# Editing a nanobody against an Fe-S metabolism associated domain-containing protein

The target is a bacterial Fe-S metabolism associated domain-containing protein.

Target sequence: MSDIRNKMEELKNEFSIFDDPREKYIYLVDIAKKSPGVNPADQNDNNKVYGCTSQAWILCEEGSDKTYNFHTDSDAMIVKGLLFILQRLFNGHNKKEILSINGDNILKEIGLGDSISSQRTNGFGAAIHKIQNELVV

Starting nanobody, numbered sequentially along the chain: EVQLVESGGGLVQAGGSLRLSCAASGSISDALEVGWYRQAPGKQRVVVASILVTGTISYSNSVKGRFTISRDNAKNTVYLQMNSLKPEDTAVYYCWLENTGGKEYWGQGTQVTVSS

Predicted complex (target, then binder):
């Protein structure tokens, strides 16, 4: 299993082929379309990401091997794509690995840092904080 | 620099309709995203509807089926048709535009008040 850093480098390479920010947005939409989302029953207050300007949900499941599986969704297509990237990065990793990542740097390190408005990045940041705060306990 | 000016807000009874307009001082055809946010008293500003550069339209779950976003690139104008209005739709509605480099622009807002 690639570590989270290797997965981030792979995403950086994927985004690096686009010179035009519009193409990065189109690619994010393509990523979002691959997300299975979250069942409506799990789109509840416990899974809701607060501080996001769109509705967003993260369902967290701990495996018997102490690795985590996240399921993400949003009613905004760009946010759904960003959350699926986050899901892809953290799935299959343990608490120590996930908490070692500086969540504030993820978008910059994958090549999206100045391509997306604050409205969208604030939702992504809120999602990361929800994940990492839940794992601290 | 893009300036955005909203119009069309006002007082309406529940079940009624309003059409908001947002006039931009420059071209909106190349914007990465254009849309509408709203802020109810004491609450955070939230997205209502948007149009991506791809043409993809998104609606918040609370307005799907009742609101329609559209744009007229020749007039540099974004519209929000609001039907079947509810008291919960009462808010200041803001036009919003994102350009390349994460640059975003906001209008001054227009008040929509839906009485029961």
């Amino acid at each position: 299993m690639s570590d989270i850093r290797n997965k981030m480098e792979e995403l950086k390479n994927e985004f690096s082929i686009f010179d035009d920010p519009r193409e990065k947005y189109i690619y994010l939409v393509d990523i979002a379309k691959k997300s299975p989302g979250v069942n409506p029953a799990d789109q509840n207050d416990n899974n809701k990401v607060y501080g996001c300007t769109s509705q967003a949900w993260i369902l967290c499941e701990e495996g018997s091997d102490k690795t985590y599986n996240f399921h993400t969704d949003s009613d905004a297509m760009i946010v759904k794509g960003l959350l699926f990237i986050l899901q892809r990065l953290f799935n299959g990793h343990n608490k120590k690995e996930i908490l070692s990542i500086n969540g504030d740097n993820i978008l910059k390190e994958i090549g999206l840092g100045d391509s997306i408005s604050s409205q969208r990045t604030n939702g992504f940041g809120a999602a990361i904080h929800k994940i990492q705060n839940e794992l601290v306990v | 620099e893009v300036q955005l000016v909203e119009s069309g807000g006002g007082l309406v009874q529940a079940g009624g309709s309003l059409r908001l307009s947002c006039a931009a001082s420059g071209s909106i055809s190349d914007a990465l995203e254009v849309g509408w946010y709203r802020q109810a008293p004491g609450k955070q500003r939230v997205v209502v509807a948007s149009i991506l550069v791809t043409g993809t339209i998104s609606y918040s779950n609370s307005v799907k089926g009742r609101f329609t976003i559209s744009r007229d690139n020749a007039k540099n104008t974004v519209y929000l048709q609001m039907n079947s209005l509810k008291p919960e739709d009462t808010a200041v509605y803001y036009c919003w535009l994102e350009n390349t480099g994460g640059k975003e622009y906001w209008g001054q807002g227009t008040q929509v008040t839906v009485s029961s």

All structures and binding effects here are computed predictions that experiments would have to confirm.

## 1. L32->F

The binder's L32, in CDR1, rests against target R22 and Y25. What happens with an aromatic ring here?

Result: Predicted affinity falls sharply, and the starting design remains the parent sequence. No reliable binding arrangement emerges, perhaps because the rigid ring fits poorly.

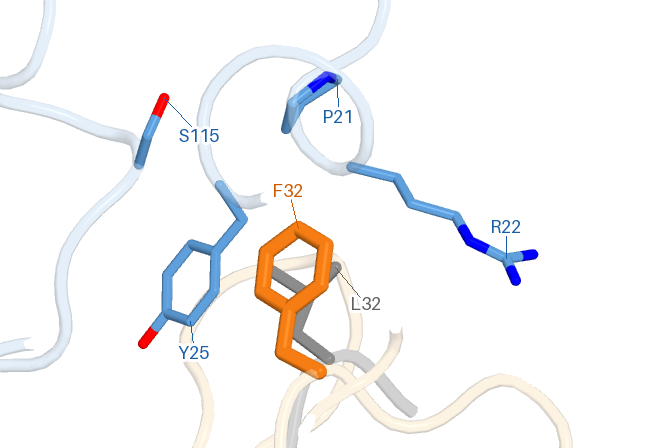
L32->F, with the old side chain gray, the new one orange, and target P21, R22, Y25 and S115 blue. Each close-up shows one of several predicted models, with close polar atoms joined by dashes; the description keeps to bonds found in a majority of the models.

## 2. E98->M

In CDR3, E98 touches and hydrogen-bonds to target Y25 and S117. How does nonpolar methionine compare?

Result: Computed binding goes up greatly, and this candidate becomes the parent sequence. M98 lies against both residues without the hydrogen bonds. Binder T56 and S58 now reach target M77, and binder W96 meets target S117. This patch probably prefers a nonpolar chain to a partly buried charge.

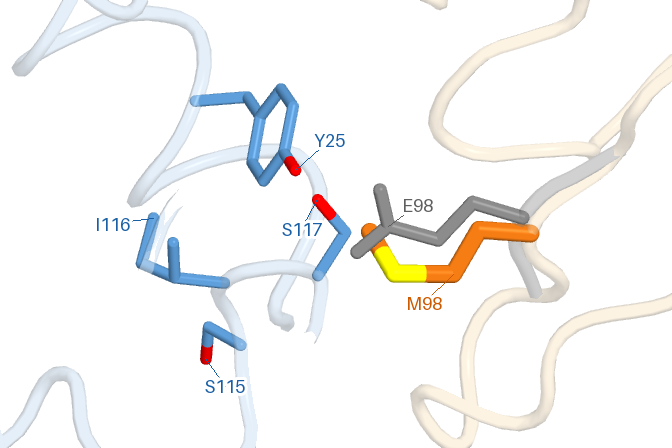
E98->M beside target Y25, S115, I116 and S117.

## 3. L32->M

Binder L32 now touches target P21, R22 and Y25. What does a more flexible hydrophobic chain do?

Result: Predicted affinity is about level, so the parent sequence stays. M32 keeps the same partners, while binder E33 and T54 gain contact with target Y25. Methionine appears to fill the space much as leucine does.

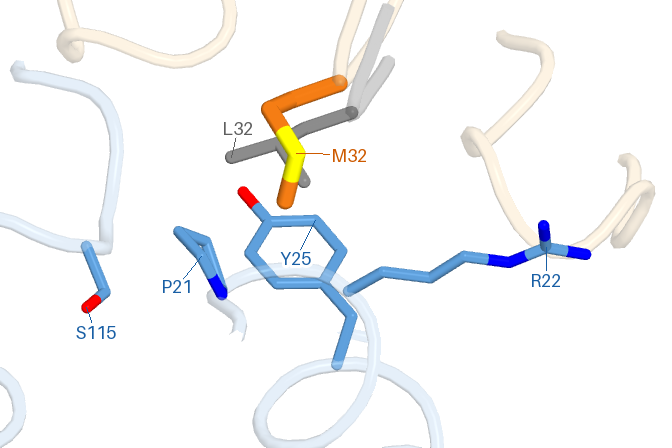
L32->M beside target P21, R22, Y25 and S115.

## 4. L52->Y

L52, in CDR2, sits against target Y25 and I78. How does tyrosine fare there?

Result: The candidate comes out behind in the prediction. Y52 touches target M77 and I78 and hydrogen-bonds to the M77 backbone, but binder S58 loses its own bond there. Contacts from binder L32 to target P21 and binder N61 to target D75 also go, suggesting that the larger ring disturbs the wider fit.

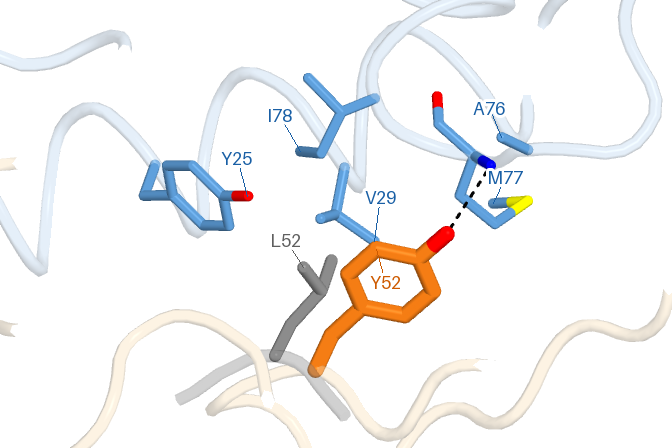
L52->Y among target Y25, M77 and I78.

## 5. T54->M

CDR2 residue T54 touches target I26. What follows from offering that hydrophobic neighbour a methionine?

Result: Computed binding goes down. M54 still meets I26, while binder T56 loses touch with target M77. The extra length seems to bring no new partner.

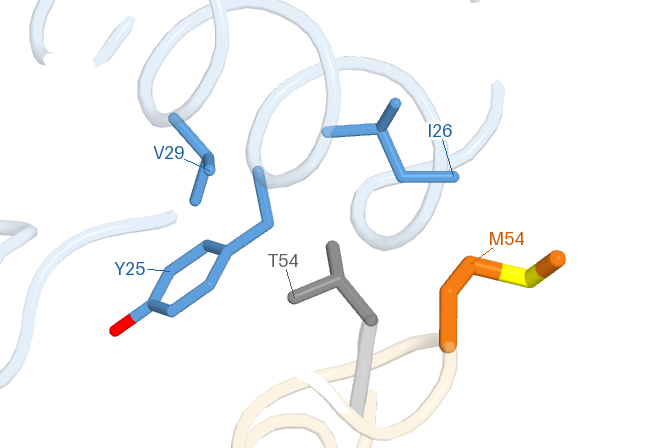
T54->M near target Y25, I26 and V29.

## 6. T56->R

T56, also in CDR2, leans on target M77. What if it becomes long and positively charged?

Result: The prediction puts this candidate far behind, with no dependable placement on the target. Arginine's size or charge may be responsible, but there are no contacts to judge from.

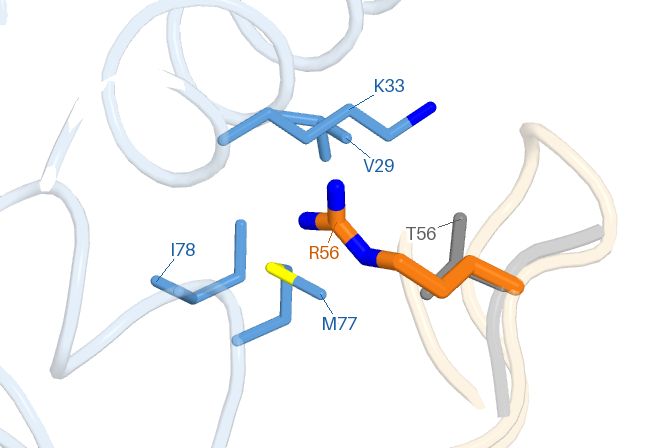
T56->R laid onto the earlier design's pose, near target V29, K33, M77 and I78.

## 7. L32->T

Binder L32 spans target P21, R22 and Y25. How does small, polar threonine compare?

Result: There is a large fall in predicted affinity. T32 touches only Y25, probably because it is too short to cover the patch.

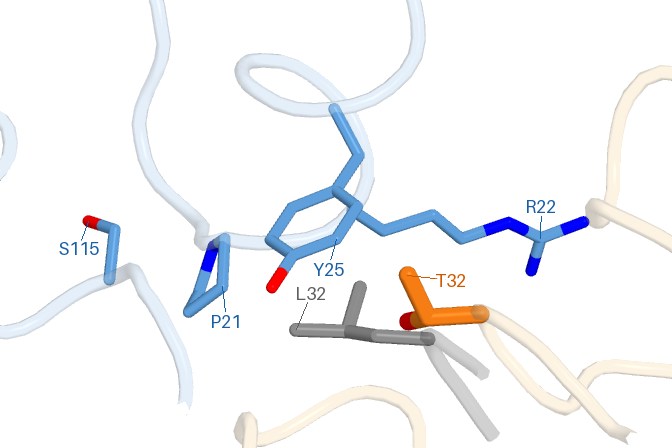
L32->T beside target P21, R22, Y25 and S115.

## 8. E33->Y

In CDR1, E33 forms a salt bridge with target R120. What does exchanging the acid for tyrosine do?

Result: Computed binding goes down steeply, and the modelled complex is uncertain. Losing the charge pair is a likely cause, though added bulk may contribute.

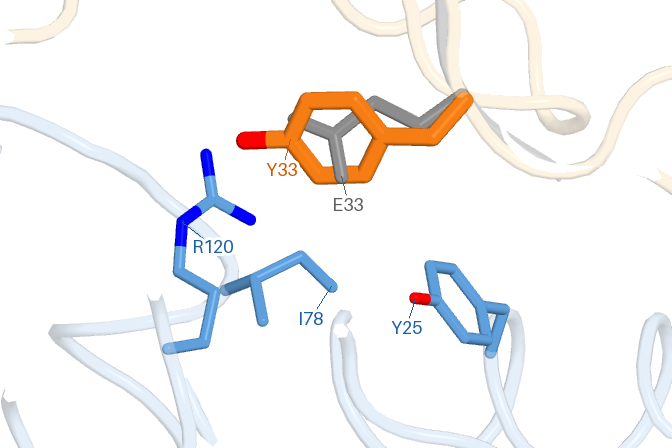
E33->Y laid onto the earlier design's pose, near target Y25, I78 and R120.

## 9. L32->Y

How does a ring bearing a hydroxyl fare where binder L32 meets target P21, R22 and Y25?

Result: It comes out far behind in the prediction. Y32 touches R22 and Y25 and hydrogen-bonds to the R22 backbone, but leaves P21. Despite some gains elsewhere, binder Y37, L52 and T56 part from target T53, I78 and M77, respectively. Accommodating the ring may strain the rest of the interface.

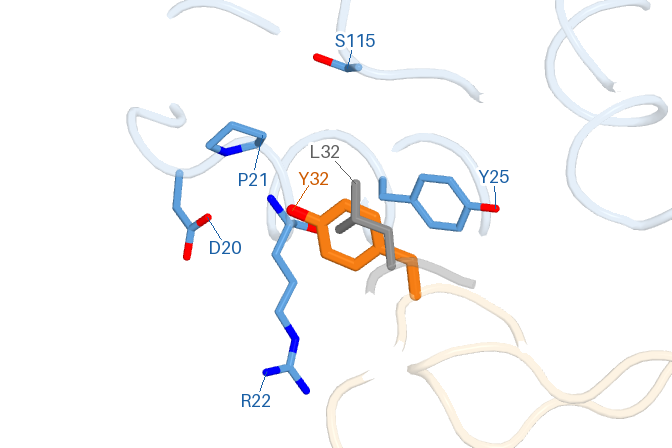
L32->Y among target D20, P21, R22 and Y25.

## 10. L32->R

What happens when arginine replaces binder L32 against target P21, R22 and Y25?

Result: Predicted affinity falls. R32 retains P21 and Y25 and hydrogen-bonds to the backbone of target S115, but no longer touches R22. Repulsion between the arginines is a plausible reason.

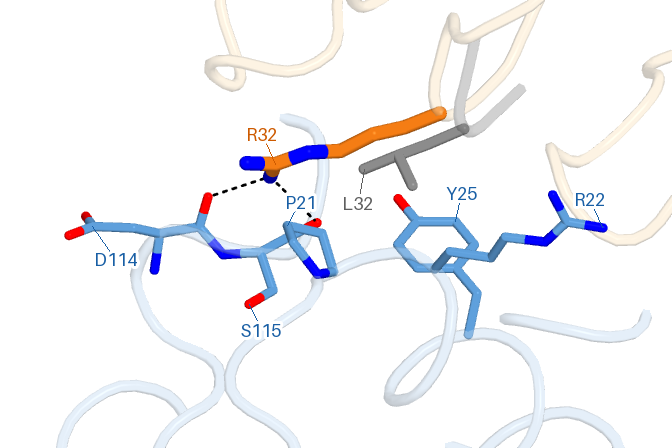
L32->R among target P21, R22, Y25, D114 and S115.

## 11. L32->I

Isoleucine is an isomer of leucine. Does the difference matter where binder L32 contacts target P21, R22 and Y25?

Result: Computed binding goes down by a wide margin. I32 keeps R22 and Y25 but misses P21. Branching next to the backbone, as threonine also does, seems to suit this site poorly.

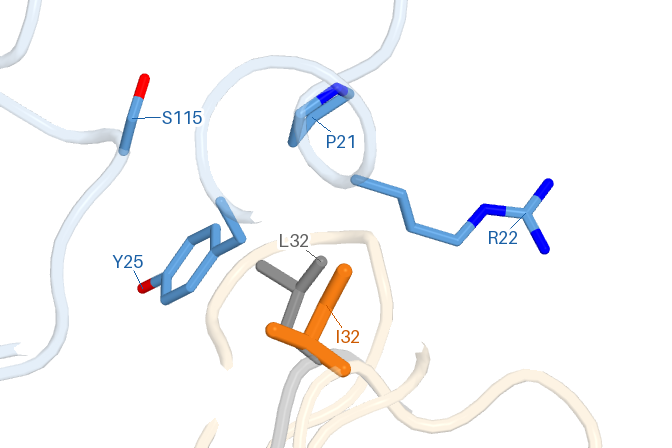
L32->I beside target P21, R22, Y25 and S115.

## 12. T54->D

Binder T54 lies against target I26. What does a short acidic side chain do here?

Result: Predicted affinity rises, and the edit joins M98 in the parent sequence. D54 still touches I26. Binder E33 gains a hydrogen bond to target Y25, while binder L52 and V53 reach target M77 and I26, respectively. Attraction to nearby target K33 might help, although no salt bridge is modelled.

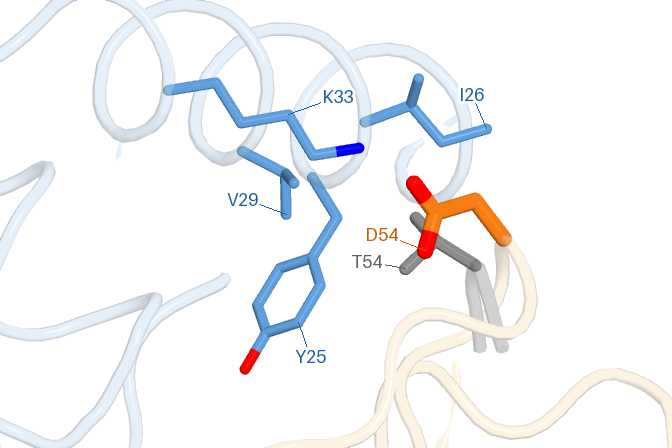
T54->D near target Y25, I26, V29 and K33.

## 13. M98->D

CDR3's M98 rests on target Y25 and S117. How does aspartate fare in this position?

Result: The candidate lands far behind in the prediction. D98 forms a salt bridge with target R120, but the binder shifts. Its E33 loses the bond to target Y25, and its V46 and V47 lose their contacts with target T53. The new charge pair may pull the nanobody out of place.

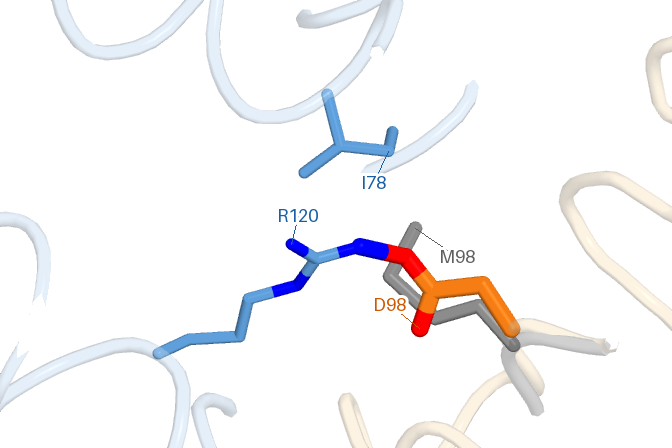
M98->D with the old binder laid onto the new pose, near target I78 and R120.

## 14. E33->W

Binder E33 now hydrogen-bonds to target Y25 as well as pairing with R120. What happens with tryptophan instead?

Result: Predicted affinity falls steeply, and no trustworthy arrangement is found. Like tyrosine, tryptophan adds bulk and removes a charge that the site probably needs.

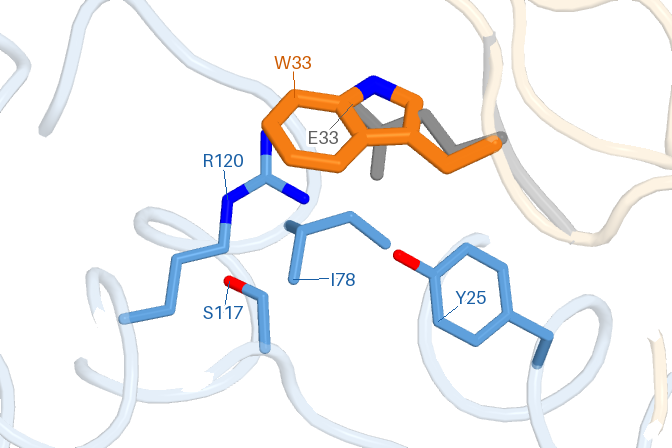
E33->W laid onto the earlier design's pose, near target Y25, I78, S117 and R120.

## 15. S58->D

S58, in CDR2, only grazes target D75 and M77. What comes of placing aspartate there?

Result: Computed binding goes up, and D58 is carried into the parent sequence. It nestles against target A76 and M77 and hydrogen-bonds to the M77 backbone, while binder L52 trades target M77 for Y25. The carboxylate's longer reach may secure the backbone bond, outweighing any repulsion from D75.

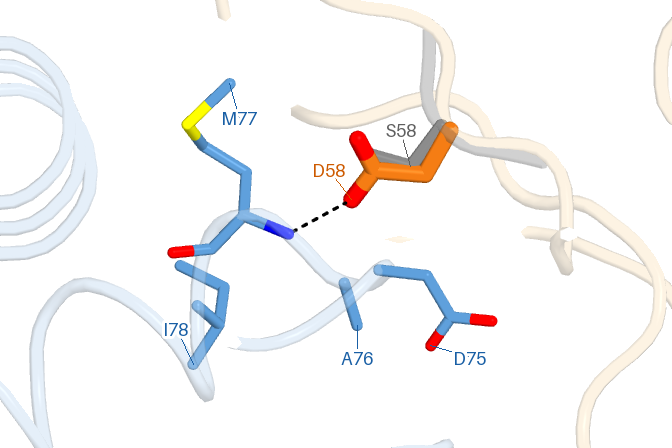
S58->D beside target D75, A76, M77 and I78.

## 16. L32->T

With D54 and D58 in place, binder L32 still contacts target P21, R22 and Y25. How does threonine fare in this setting?

Result: It comes out behind in the prediction. T32 holds R22 and Y25 but not P21, and binder V53 and D54 lose target Y25 and I26, respectively. The short, branched chain again seems unable to cover the patch.

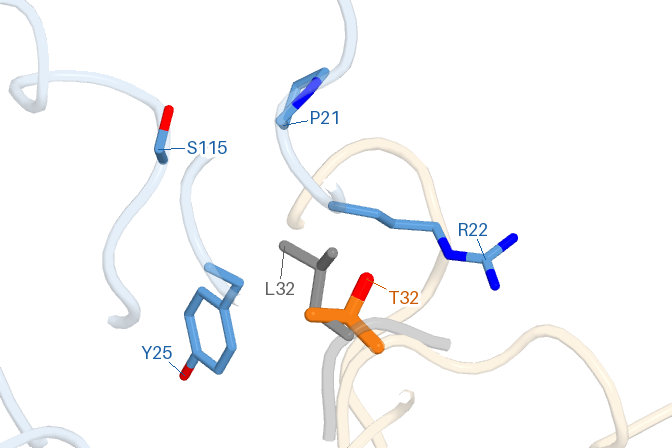
L32->T near target P21, R22, Y25 and S115.

## 17. D54->V

Binder D54 touches target I26. How does small, hydrophobic valine compare?

Result: Predicted affinity falls, so D54 stays. V54 also touches I26, but binder L52 and V53 lose target Y25 and I26, respectively. Every residue tried here meets I26, so the difference probably lies in charge or in how the loop sits.

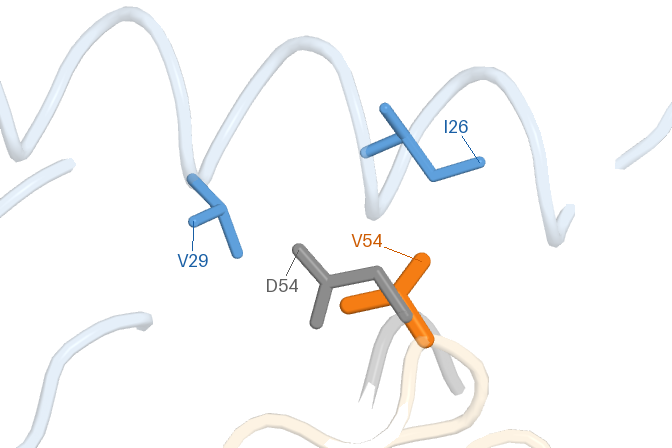
D54->V beside target I26 and V29.

## What the predictions favor

The best design combines E98->M, T54->D and S58->D, and its predicted binding is far ahead of the starting nanobody's.

Final sequence: EVQLVESGGGLVQAGGSLRLSCAASGSISDALEVGWYRQAPGKQRVVVASILVDGTIDYSNSVKGRFTISRDNAKNTVYLQMNSLKPEDTAVYYCWLMNTGGKEYWGQGTQVTVSS

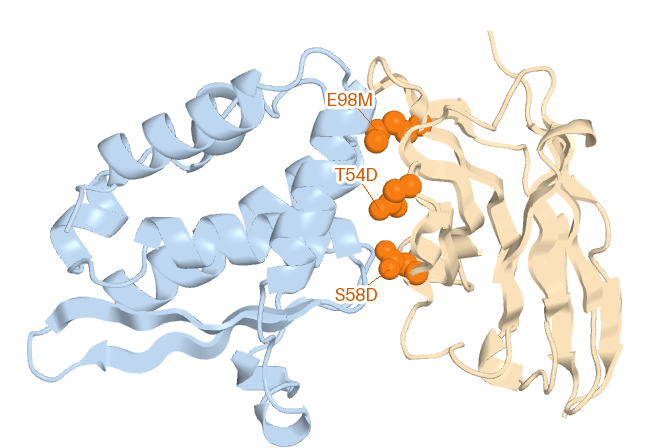
The final complex, with the target pale blue, the binder pale orange and the side chains that differ from the start as orange spheres.

Around target Y25, the predictions favor flexible nonpolar side chains: methionine at binder position 98, and leucine or methionine at 32, where it also covers target P21 and R22. They favor keeping binder E33 paired with target R120 and binder L52 against target I78. Aspartate is the best residue tried at 54, beside target I26, and at 58, against the backbone of target M77.

Unedited binder residues also carry the modelled interface. Y37, Q44, V46 and V47 hold the target's C52 to S54 loop, while E104 and W106 meet target Q119. Their preferences remain untested.

The predictions argue against aromatic rings at binder positions 32, 33 and 52, isoleucine or threonine at 32, arginine at 32 or 56, methionine or valine at 54, and acids at 98. An added hydrogen bond or salt bridge is no assurance of better computed binding when existing contacts are lost along with it.